A lysine on one of the target's helices is the most distinctive residue of this site, because the antibody's CDR-L1 loop surrounds it with backbone hydrogen bonds. The target is a UPF0033 domain-containing protein from a Candidatus Bathyarchaeota archaeon, possibly just one domain of it, and the binder is an antibody Fv.

Target sequence: MSIKFEKIGEGHFLLEILGYTCPYPTLYTVKTLSKLSSGDLLEVVTDSRPSCETIPQTVEKKGYKVLGVTQIGKALWKMTIKI

Starting design: VH: QVQLEQSGAEVKKPGSSVKVSCKASGPIFRNSVTSWVRQAPGQGLEWMGRIIPYYGTTNYAQKFQGRVTFTADKSTATSYMELRSLKSEDTAVYYCARRDGAGGPNLMDVWGLGTTVTVSS VL: DIVMTQSPLSLPVIPGEPASISCRSSQSLGKNYPLSSVDWYLQKPGQSPQLLIYLDDYRHSGVPDRFSGSGSGTDFTLTISRVEAEDVGVYYCLQNNQNSPSTFGGGTKLEIK

Structure prediction before any mutation:
């Protein structure tokens, strides 16, 4: 179980959430987005299958734009969110 | 619900060490964090550190770095806190705490009843 | 380690009235501390602490809705909308970080006038 946040480019960040169950990947994603600036990109990587549906739905209701949801490995999903 | 059973009260002399145990019963999650918190008489809560029992990884508050060691025995679901070079200022109730559930943040939502450690000459 | 400064130290309240407890962090818990948040605990007389609020403003299971958390950056607040007699005890904020040391505030004793 791990969680990390890192800058991977100018205005471009990674939040990796592994071994966390619902609702925590969504909660951390929303919290992280609230700390970032307009125009930033956030990539969210999680191994929580339910979160690949709930994160896009929740963040779009909050006014963020989901640019994509991609399975990047066995039980591993990446979501790209524009602030 | 996880329940935490702590070892009994201890009276120690300055310069000695103490080792407090914390046994979890009920549903056990291997990746759950055990935190150690102390409270001196009439004082507030002081976070000492945490251990992930499954991996044995630790994080200590700076004040205790070099004086405290957390260990865990996954097979018995027991965590240990050892505090060395005891001083009278280490007189306190020592709590262990864990998260009740899997796959979440390091919350302290289940607490032991505490272990009183008295350091006197 | 991040220092959390709580105020007030003592808070006498008339039952039925609101109460507010403040914590200030020594560092902003914004973009530079993205995995830090504030939790709130209550220690009732003679008891172990109990969790009230986590991730700044999420109420723990079973906690009455008269308790709420708010704040961001350096300033965080626990609010009790209508204090009841069973709310007596010492309240602690905790700067909680998943990857680095956590720190408690100094505590606020809530008592009935």
């Amino acid at each position: 179980m791990s969680i990390k946040f890192e800058k991977i480019g100018e205005g471009h960040f990674l939040l990796e959430i592994l071994g966390y169950t619902c609702p925590y990947p969504t909660l951390y994603t929303v919290k992280t987005l609230s700390k970032l600036s307009s125009g930033d990109l956030l990539e969210v990587v999680t191994d929580s299958r339910p979160s690949c549906e709930t994160i896009p739905q929740t963040v779009e209701k909050k006014g963020y734009k989901v640019l994509g949801v991609t399975q990047i490995g066995k039980a591993l999903w990446k979501m790209t969110i524009k602030i | 619900q996880v329940q935490l059973e702590q070892s009994g009260a201890e009276v120690k002399k300055p310069g000695s060490s103490v080792k407090v145990s914390c046994k979890a019963s009920g549903p056990i999650f291997r990746n759950s964090v055990t935190s150690w918190v102390r409270q001196a008489p009439g004082q507030g809560l002081e976070w000492m550190g945490r251990i992930i029992p499954y991996y044995g990884t630790t994080n200590y508050a700076q004040k205790f770095q070099g004086r405290v060691t957390f260990t865990a025995d996954k097979s018995t679901a027991t965590s240990y806190m050892e505090l060395r070079s005891l001083k009278s200022e280490d007189t306190a109730v020592y709590y262990c705490a864990r998260r009740d559930g899997a796959g979440g943040p390091n919350l302290m939502d289940v607490w032991g009843l505490g272990t009183t450690v008295t350091v006197s000459s | 380690d991040i220092v959390m400064t709580q105020s007030p130290l003592s808070l006498p309240v008339i039952p039925g009235e609101p109460a507010s407890i403040s914590c200030r962090s020594s560092q902003s818990l914004g973009k530079n501390y993205p995995l830090s948040s504030v939790d709130w605990y209550l220690q009732k007389p003679g008891q172990s602490p109990q969790l009230l609020i986590y991730l700044d403003d999420y109420r723990h299971s079973g906690v009455p809705d008269r308790f709420s958390g708010s704040g961001s950056g350096t300033d965080f607040t626990l609010t009790i909308s209508r204090v009841e007699a069973e709310d007596v005890g010492v309240y602690y904020c905790l700067q909680n970080n998943q990857n680095s040391p956590s720190t408690f505030g100094g505590g606020t004793k809530l008592e009935i006038k």

Numbering runs sequentially along each chain and follows no antibody scheme. Binder residues are marked heavy or light. All structures and binding effects here are computed, with nothing measured at the bench.

That lysine is target K35, held by the backbone of light L29, Y33, P34 and S36. CDR-L1 also covers nearby target strands, CDR-L2 lies against the helix at target L27, Y28 and K31, and CDR-L3 reaches target I3 and Y28. CDR-H3 meets target Y20, T21, Y24 and Y28. Each mutant is built on the running best and compared with it.

## Light Y58F

Light Y58F gives a large predicted loss, so the starting design remains the running best. The CDR-L2 tyrosine rests against target L27, while the mutant has no reliably modelled binding pose. Phenylalanine keeps the ring and drops only the hydroxyl. That hydroxyl may suit a partly exposed position, but the contact with a leucine does not explain so large an effect.

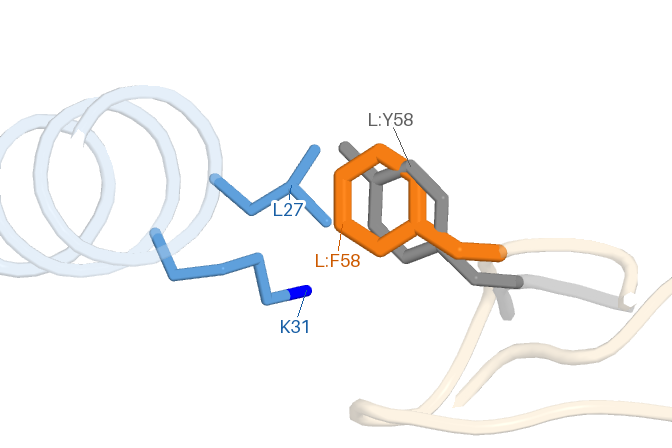
Light Y58F beside target L27 and K31, with the old side chain in gray, the new one in orange and target residues in blue. Here and below, any dashes link polar atoms that lie close in one sampled model; the discussion ignores those that don't recur across predictions.

## Heavy A102P + light N32D

Heavy A102P + light N32D is a predicted gain, and both substitutions enter the running best. In CDR-H3, the alanine's backbone hydrogen bonds to target T21, whereas the proline sits against that same loop residue. Light 32, in CDR-L1, has no lasting target contact as either asparagine or aspartate. Proline may stiffen CDR-H3 in a useful shape, but neither substitution is tested alone, so the credit belongs to the pair.

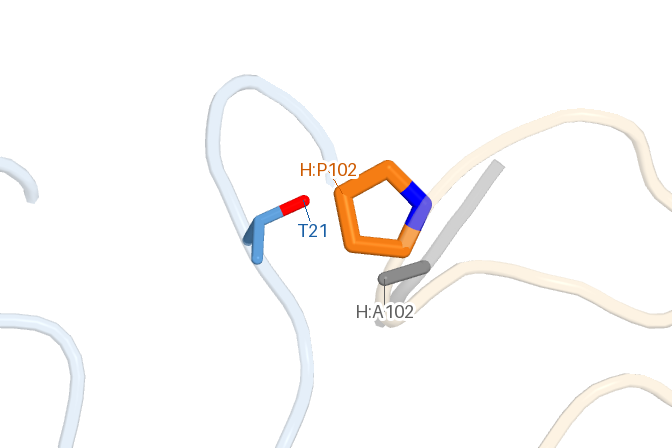
Heavy A102P next to target T21.

## Heavy G104A

Heavy G104A comes out as a predicted loss and is dropped. This CDR-H3 glycine only grazes target M1, Y20 and Y24. Alanine makes firmer contact with Y24, but light D56 stops packing against target K31. Even a methyl group may be enough to shift the fit across the interface, or the loop may need a backbone shape that favors glycine.

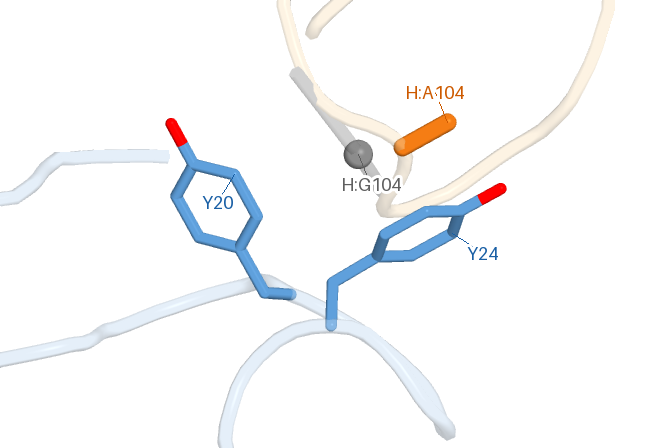
Heavy G104A with target Y20 and Y24.

## Heavy R99L + light P34K

With heavy R99L + light P34K, the predicted loss is large and neither substitution is kept. In the running best, heavy R99 in CDR-H3 hydrogen bonds to target Y24. Light P34 in CDR-L1 lies on target F5 and offers its backbone to target K35. The mutant cannot be placed on the target with confidence. Leucine lacks arginine's hydrogen-bonding group, and lysine brings positive charge near K35, so either could be responsible.

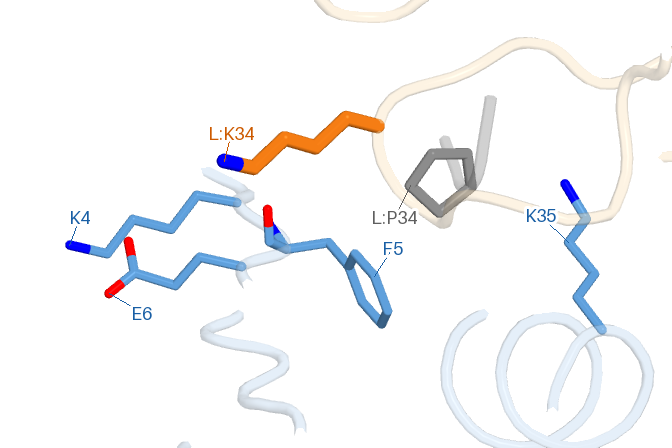
Light P34K, laid onto the earlier design's pose, with target K4, F5, E6 and K35.

## Light P34R

Light P34R on its own also produces a large predicted loss and is discarded. Proline's contacts with target F5 and K35 give way to an uncertain pose. A change here is therefore enough to upset the modelled complex, though that does not clear heavy R99L. A compact, rigid ring probably both fits against F5 and shapes the backbone for K35, which a long, charged side chain would do poorly.

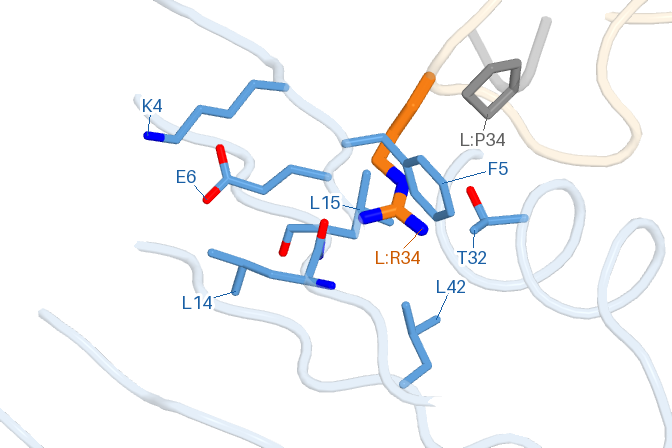
Light P34R, laid onto the earlier design's pose, among target residues including F5, L15, T32 and L42.

## Heavy N31M

A predicted loss follows heavy N31M, leaving the running best unchanged. The CDR-H1 asparagine brushes target M1, and methionine settles against it more fully. The contacts do not account for the result. One possibility is that the target's N-terminal residue is too mobile to reward extra hydrophobic surface.

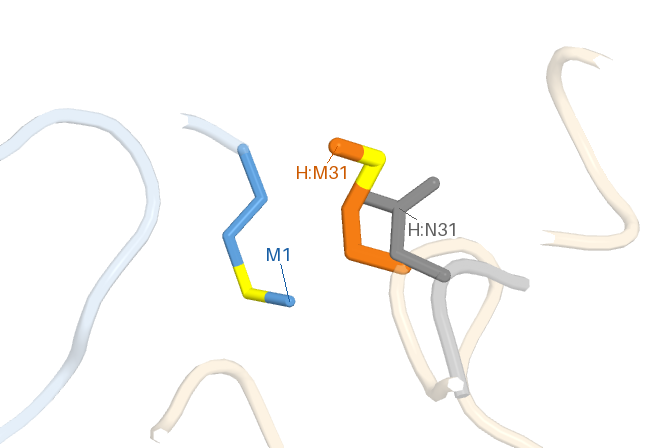
Heavy N31M near target M1.

## Heavy G104N

Heavy G104N is set aside after a large predicted loss. Where glycine skims target M1, Y20 and Y24, asparagine leaves no dependable pose. Asparagine can often adopt glycine's unusual backbone angles, yet it fares worse than alanine. That suggests a shortage of room beside the tyrosines, especially for a polar group.

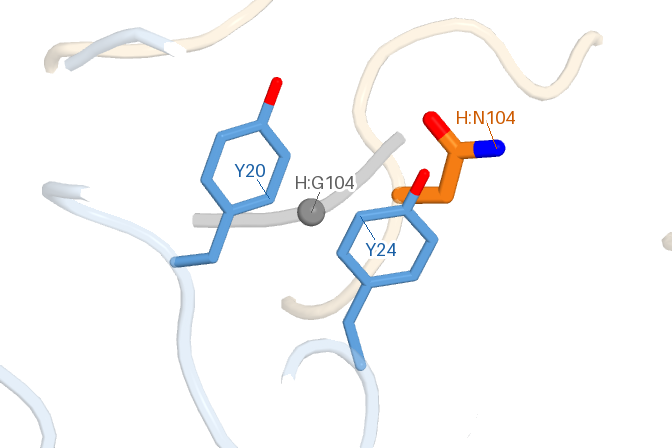
Heavy G104N with target Y20 and Y24.

## Light G30K

For light G30K the result is a large predicted loss, and glycine stays. It has only a faint contact with target K35, yet the mutant's position on the target becomes uncertain. Light 30 lies within the stretch of CDR-L1 that wraps K35. Lysine could distort that turn, repel the target's lysine, or both.

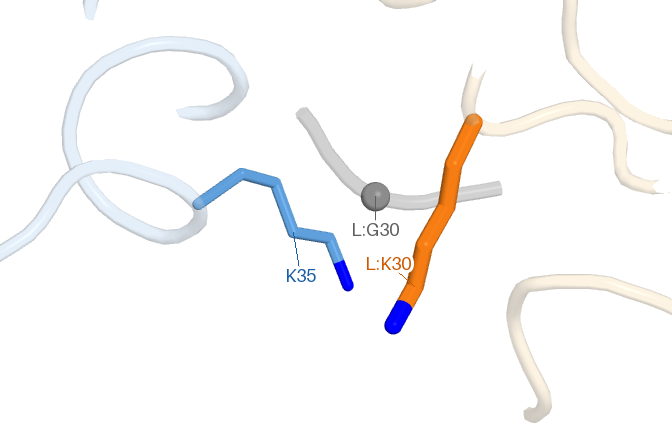
Light G30K beside target K35.

## Heavy G103W + heavy G104V

Heavy G103W + heavy G104V brings a large predicted loss and is not carried forward. Heavy G103 hydrogen bonds through its backbone to target T21, including to T21's own backbone, while heavy G104 lies lightly against target M1, Y20 and Y24. No convincing pose survives the changes. Backbone pairing needs a close approach, which bulky side chains plausibly obstruct, though their separate effects are unknown.

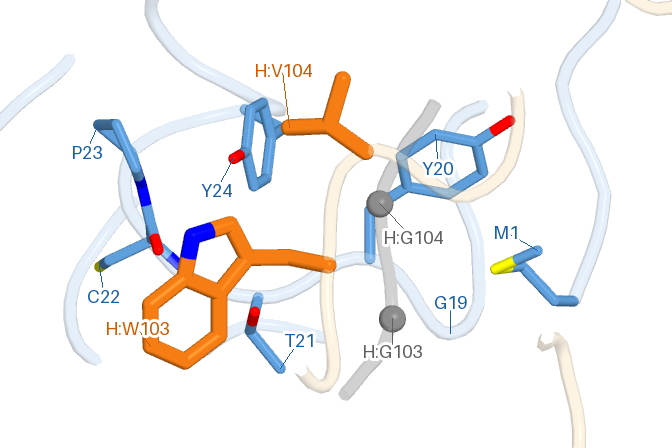
Heavy G103W + heavy G104V, laid onto the earlier design's pose, with target M1 and the stretch from G19 to Y24.

## Heavy P105F

Heavy P105F leads to a large predicted loss, so proline is retained. This CDR-H3 residue nestles against target Y24 and Y28 on the helix, and with phenylalanine the complex is no longer confidently modelled. An aromatic ring might seem a natural partner for tyrosines. However, proline also stacks well on aromatic faces, and it probably offers a size and backbone restraint that phenylalanine cannot match.

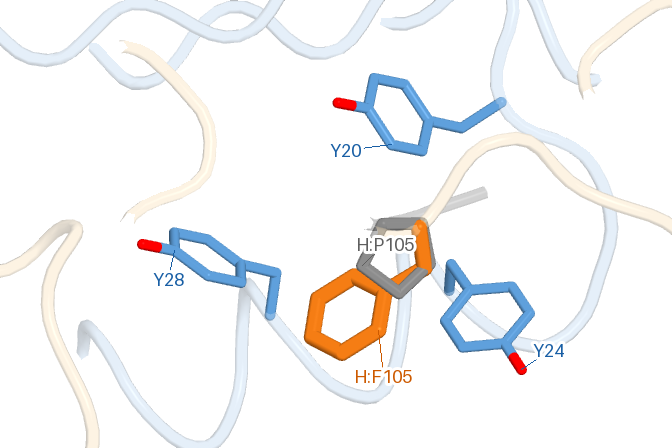
Heavy P105F among target Y20, Y24 and Y28.

## Light Q98E

Light Q98E yields a predicted gain and joins the running best. In CDR-L3, glutamine contacts target I3 and Y28 and hydrogen bonds to Y28. Glutamate keeps the I3 contact but hydrogen bonds to target Y20 instead. The side chains are nearly the same size, so the benefit likely comes from the new pairing, since a carboxylate is a strong acceptor for a tyrosine hydroxyl.

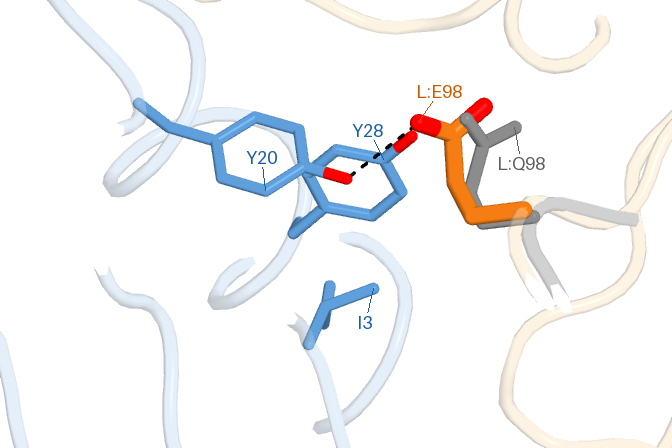
Light Q98E with target I3, Y20 and Y28.

## Light D56I

Light D56I registers a large predicted loss and is left behind. The CDR-L2 aspartate lies against target K31 and forms a salt bridge with it, while the isoleucine mutant has no trustworthy pose. Isoleucine could touch the lysine's hydrocarbon stem but cannot balance its charge, which suggests that the acidic group is what matters.

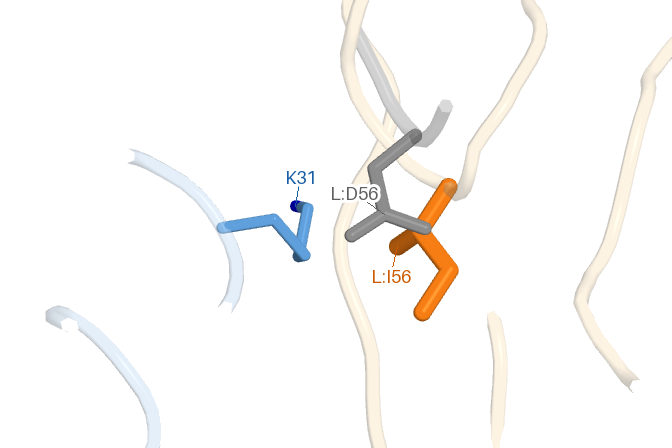
Light D56I facing target K31.

## Light N99M

The predicted loss from light N99M is large, and the running best stands. This CDR-L3 asparagine hydrogen bonds to the backbone of target I3, a strand residue that methionine hardly reaches. Although I3 has a hydrophobic side chain, the part presented to this position is polar main chain. A short amide appears to be the better partner for it.

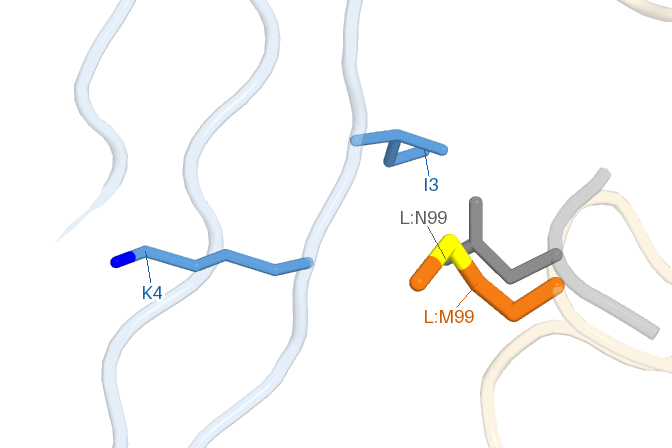
Light N99M beside target I3 and K4.

## Light K31P

Light K31P shows a large predicted loss and goes no further. The CDR-L1 lysine lies across target F13 and L36 and ends in a salt bridge with target D40. Proline loses all of this, making only a glancing contact with target K35. Lysine seems well matched here, with a long stem for the hydrophobic patch and a charged tip for the acid. Proline may also bend the loop.

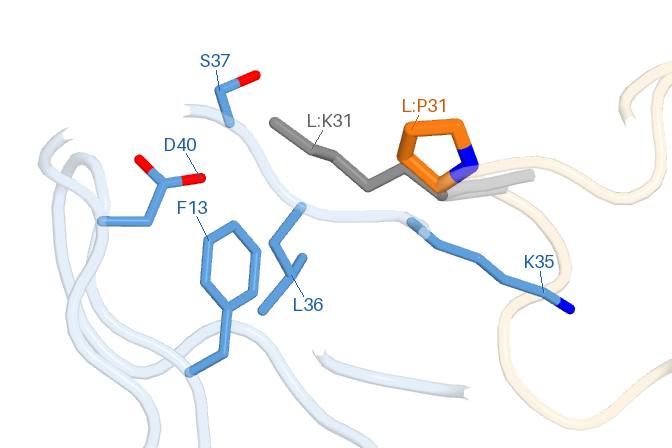
Light K31P with target F13, K35, L36, S37 and D40.

## Heavy P102S + heavy G103L

Heavy P102S + heavy G103L amounts to a large predicted loss, so both are dropped. In the current running best, the backbones of heavy P102 and G103 both hydrogen bond to target T21. Serine makes no persistent contact. Leucine touches T21 and keeps a backbone hydrogen bond to it, but the backbone-to-backbone pairing disappears. Farther off, light L35 loses contact with target K4. The pair seems to loosen the fit of CDR-H3, though the blame cannot be divided.

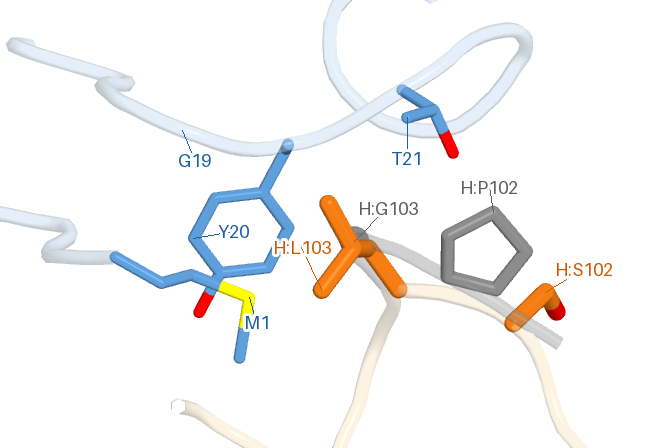
Heavy P102S + heavy G103L with target M1, G19, Y20 and T21.

## Light S37F

Light S37F delivers a predicted gain and becomes part of the running best. The CDR-L1 serine has no consistent target contact, whereas phenylalanine lies against target Y28, K31 and K35 along one face of the helix. The ring probably fills unused space, meeting the tyrosine and the hydrocarbon stems of the lysines without removing an existing bond to the target.

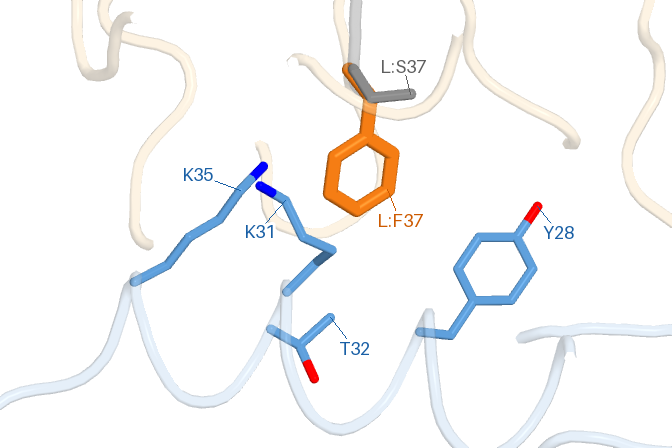
Light S37F with target Y28, K31, T32 and K35.

## Light P34W

Light P34W results in a predicted loss, and proline stays. Tryptophan preserves the contact with target F5 and the backbone hydrogen bond to target K35, and adds packing against target K35 and L36. Meanwhile, light K31 loses its contacts with target F13 and L36 and its hydrogen bond to target S37. The large ring apparently gains surface at its neighbor's expense. It does less harm than arginine, consistent with a site that prefers something nonpolar and compact.

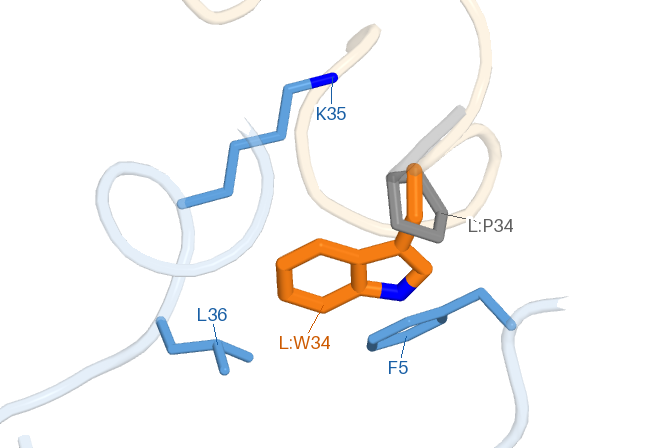
Light P34W against target F5, K35 and L36.

## What this target wants

The best design overall carries heavy A102P + light N32D + light S37F + light Q98E. It is a large predicted gain over the start, with a confidently modelled interface.

Final design: VH: QVQLEQSGAEVKKPGSSVKVSCKASGPIFRNSVTSWVRQAPGQGLEWMGRIIPYYGTTNYAQKFQGRVTFTADKSTATSYMELRSLKSEDTAVYYCARRDGPGGPNLMDVWGLGTTVTVSS VL: DIVMTQSPLSLPVIPGEPASISCRSSQSLGKDYPLSFVDWYLQKPGQSPQLLIYLDDYRHSGVPDRFSGSGSGTDFTLTISRVEAEDVGVYYCLQNNENSPSTFGGGTKLEIK

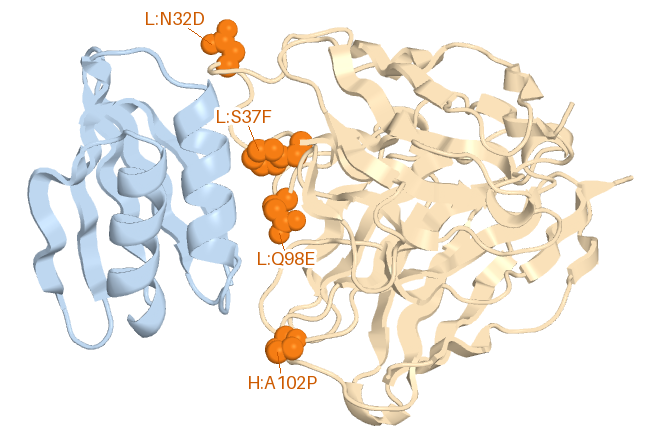
The whole final complex, with the target in pale blue, the binder in pale orange and side chains that differ from the start as orange spheres.

The predictions favor a CDR-L1 that keeps its backbone wrapped around target K35, with glycine at light 30 and proline at light 34. They favor lysine at light 31, spanning target F13 and L36 to reach D40, and an aromatic ring at light 37 against the helix. Light L35 covers target I3, K4 and F5, though it is never varied.

Around the helix, the modelled preference is for an acid at light 56 facing target K31, which also forms a salt bridge with light D57 in the final design. Tyrosine is favored at light 58, beside target L27. In CDR-L3, glutamate suits light 98, where it bonds to target Y20, and asparagine suits light 99, at the backbone of target I3.

For CDR-H3, the predictions favor small residues and close backbone contact with target T21: glycines at heavy 103 and 104, and proline at heavy 105 against target Y24 and Y28. Proline at heavy 102 is supported only in combination with other changes.

They disfavor adding bulk to the CDR-H3 tip, putting positive charge at light 30 or 34, and trading salt bridges or hydrogen bonds for hydrophobic side chains. Extra contact alone is no guide, as heavy N31M, heavy G104A and light P34W show. The added ring that gives a predicted gain sits where the old side chain left the target's surface unused.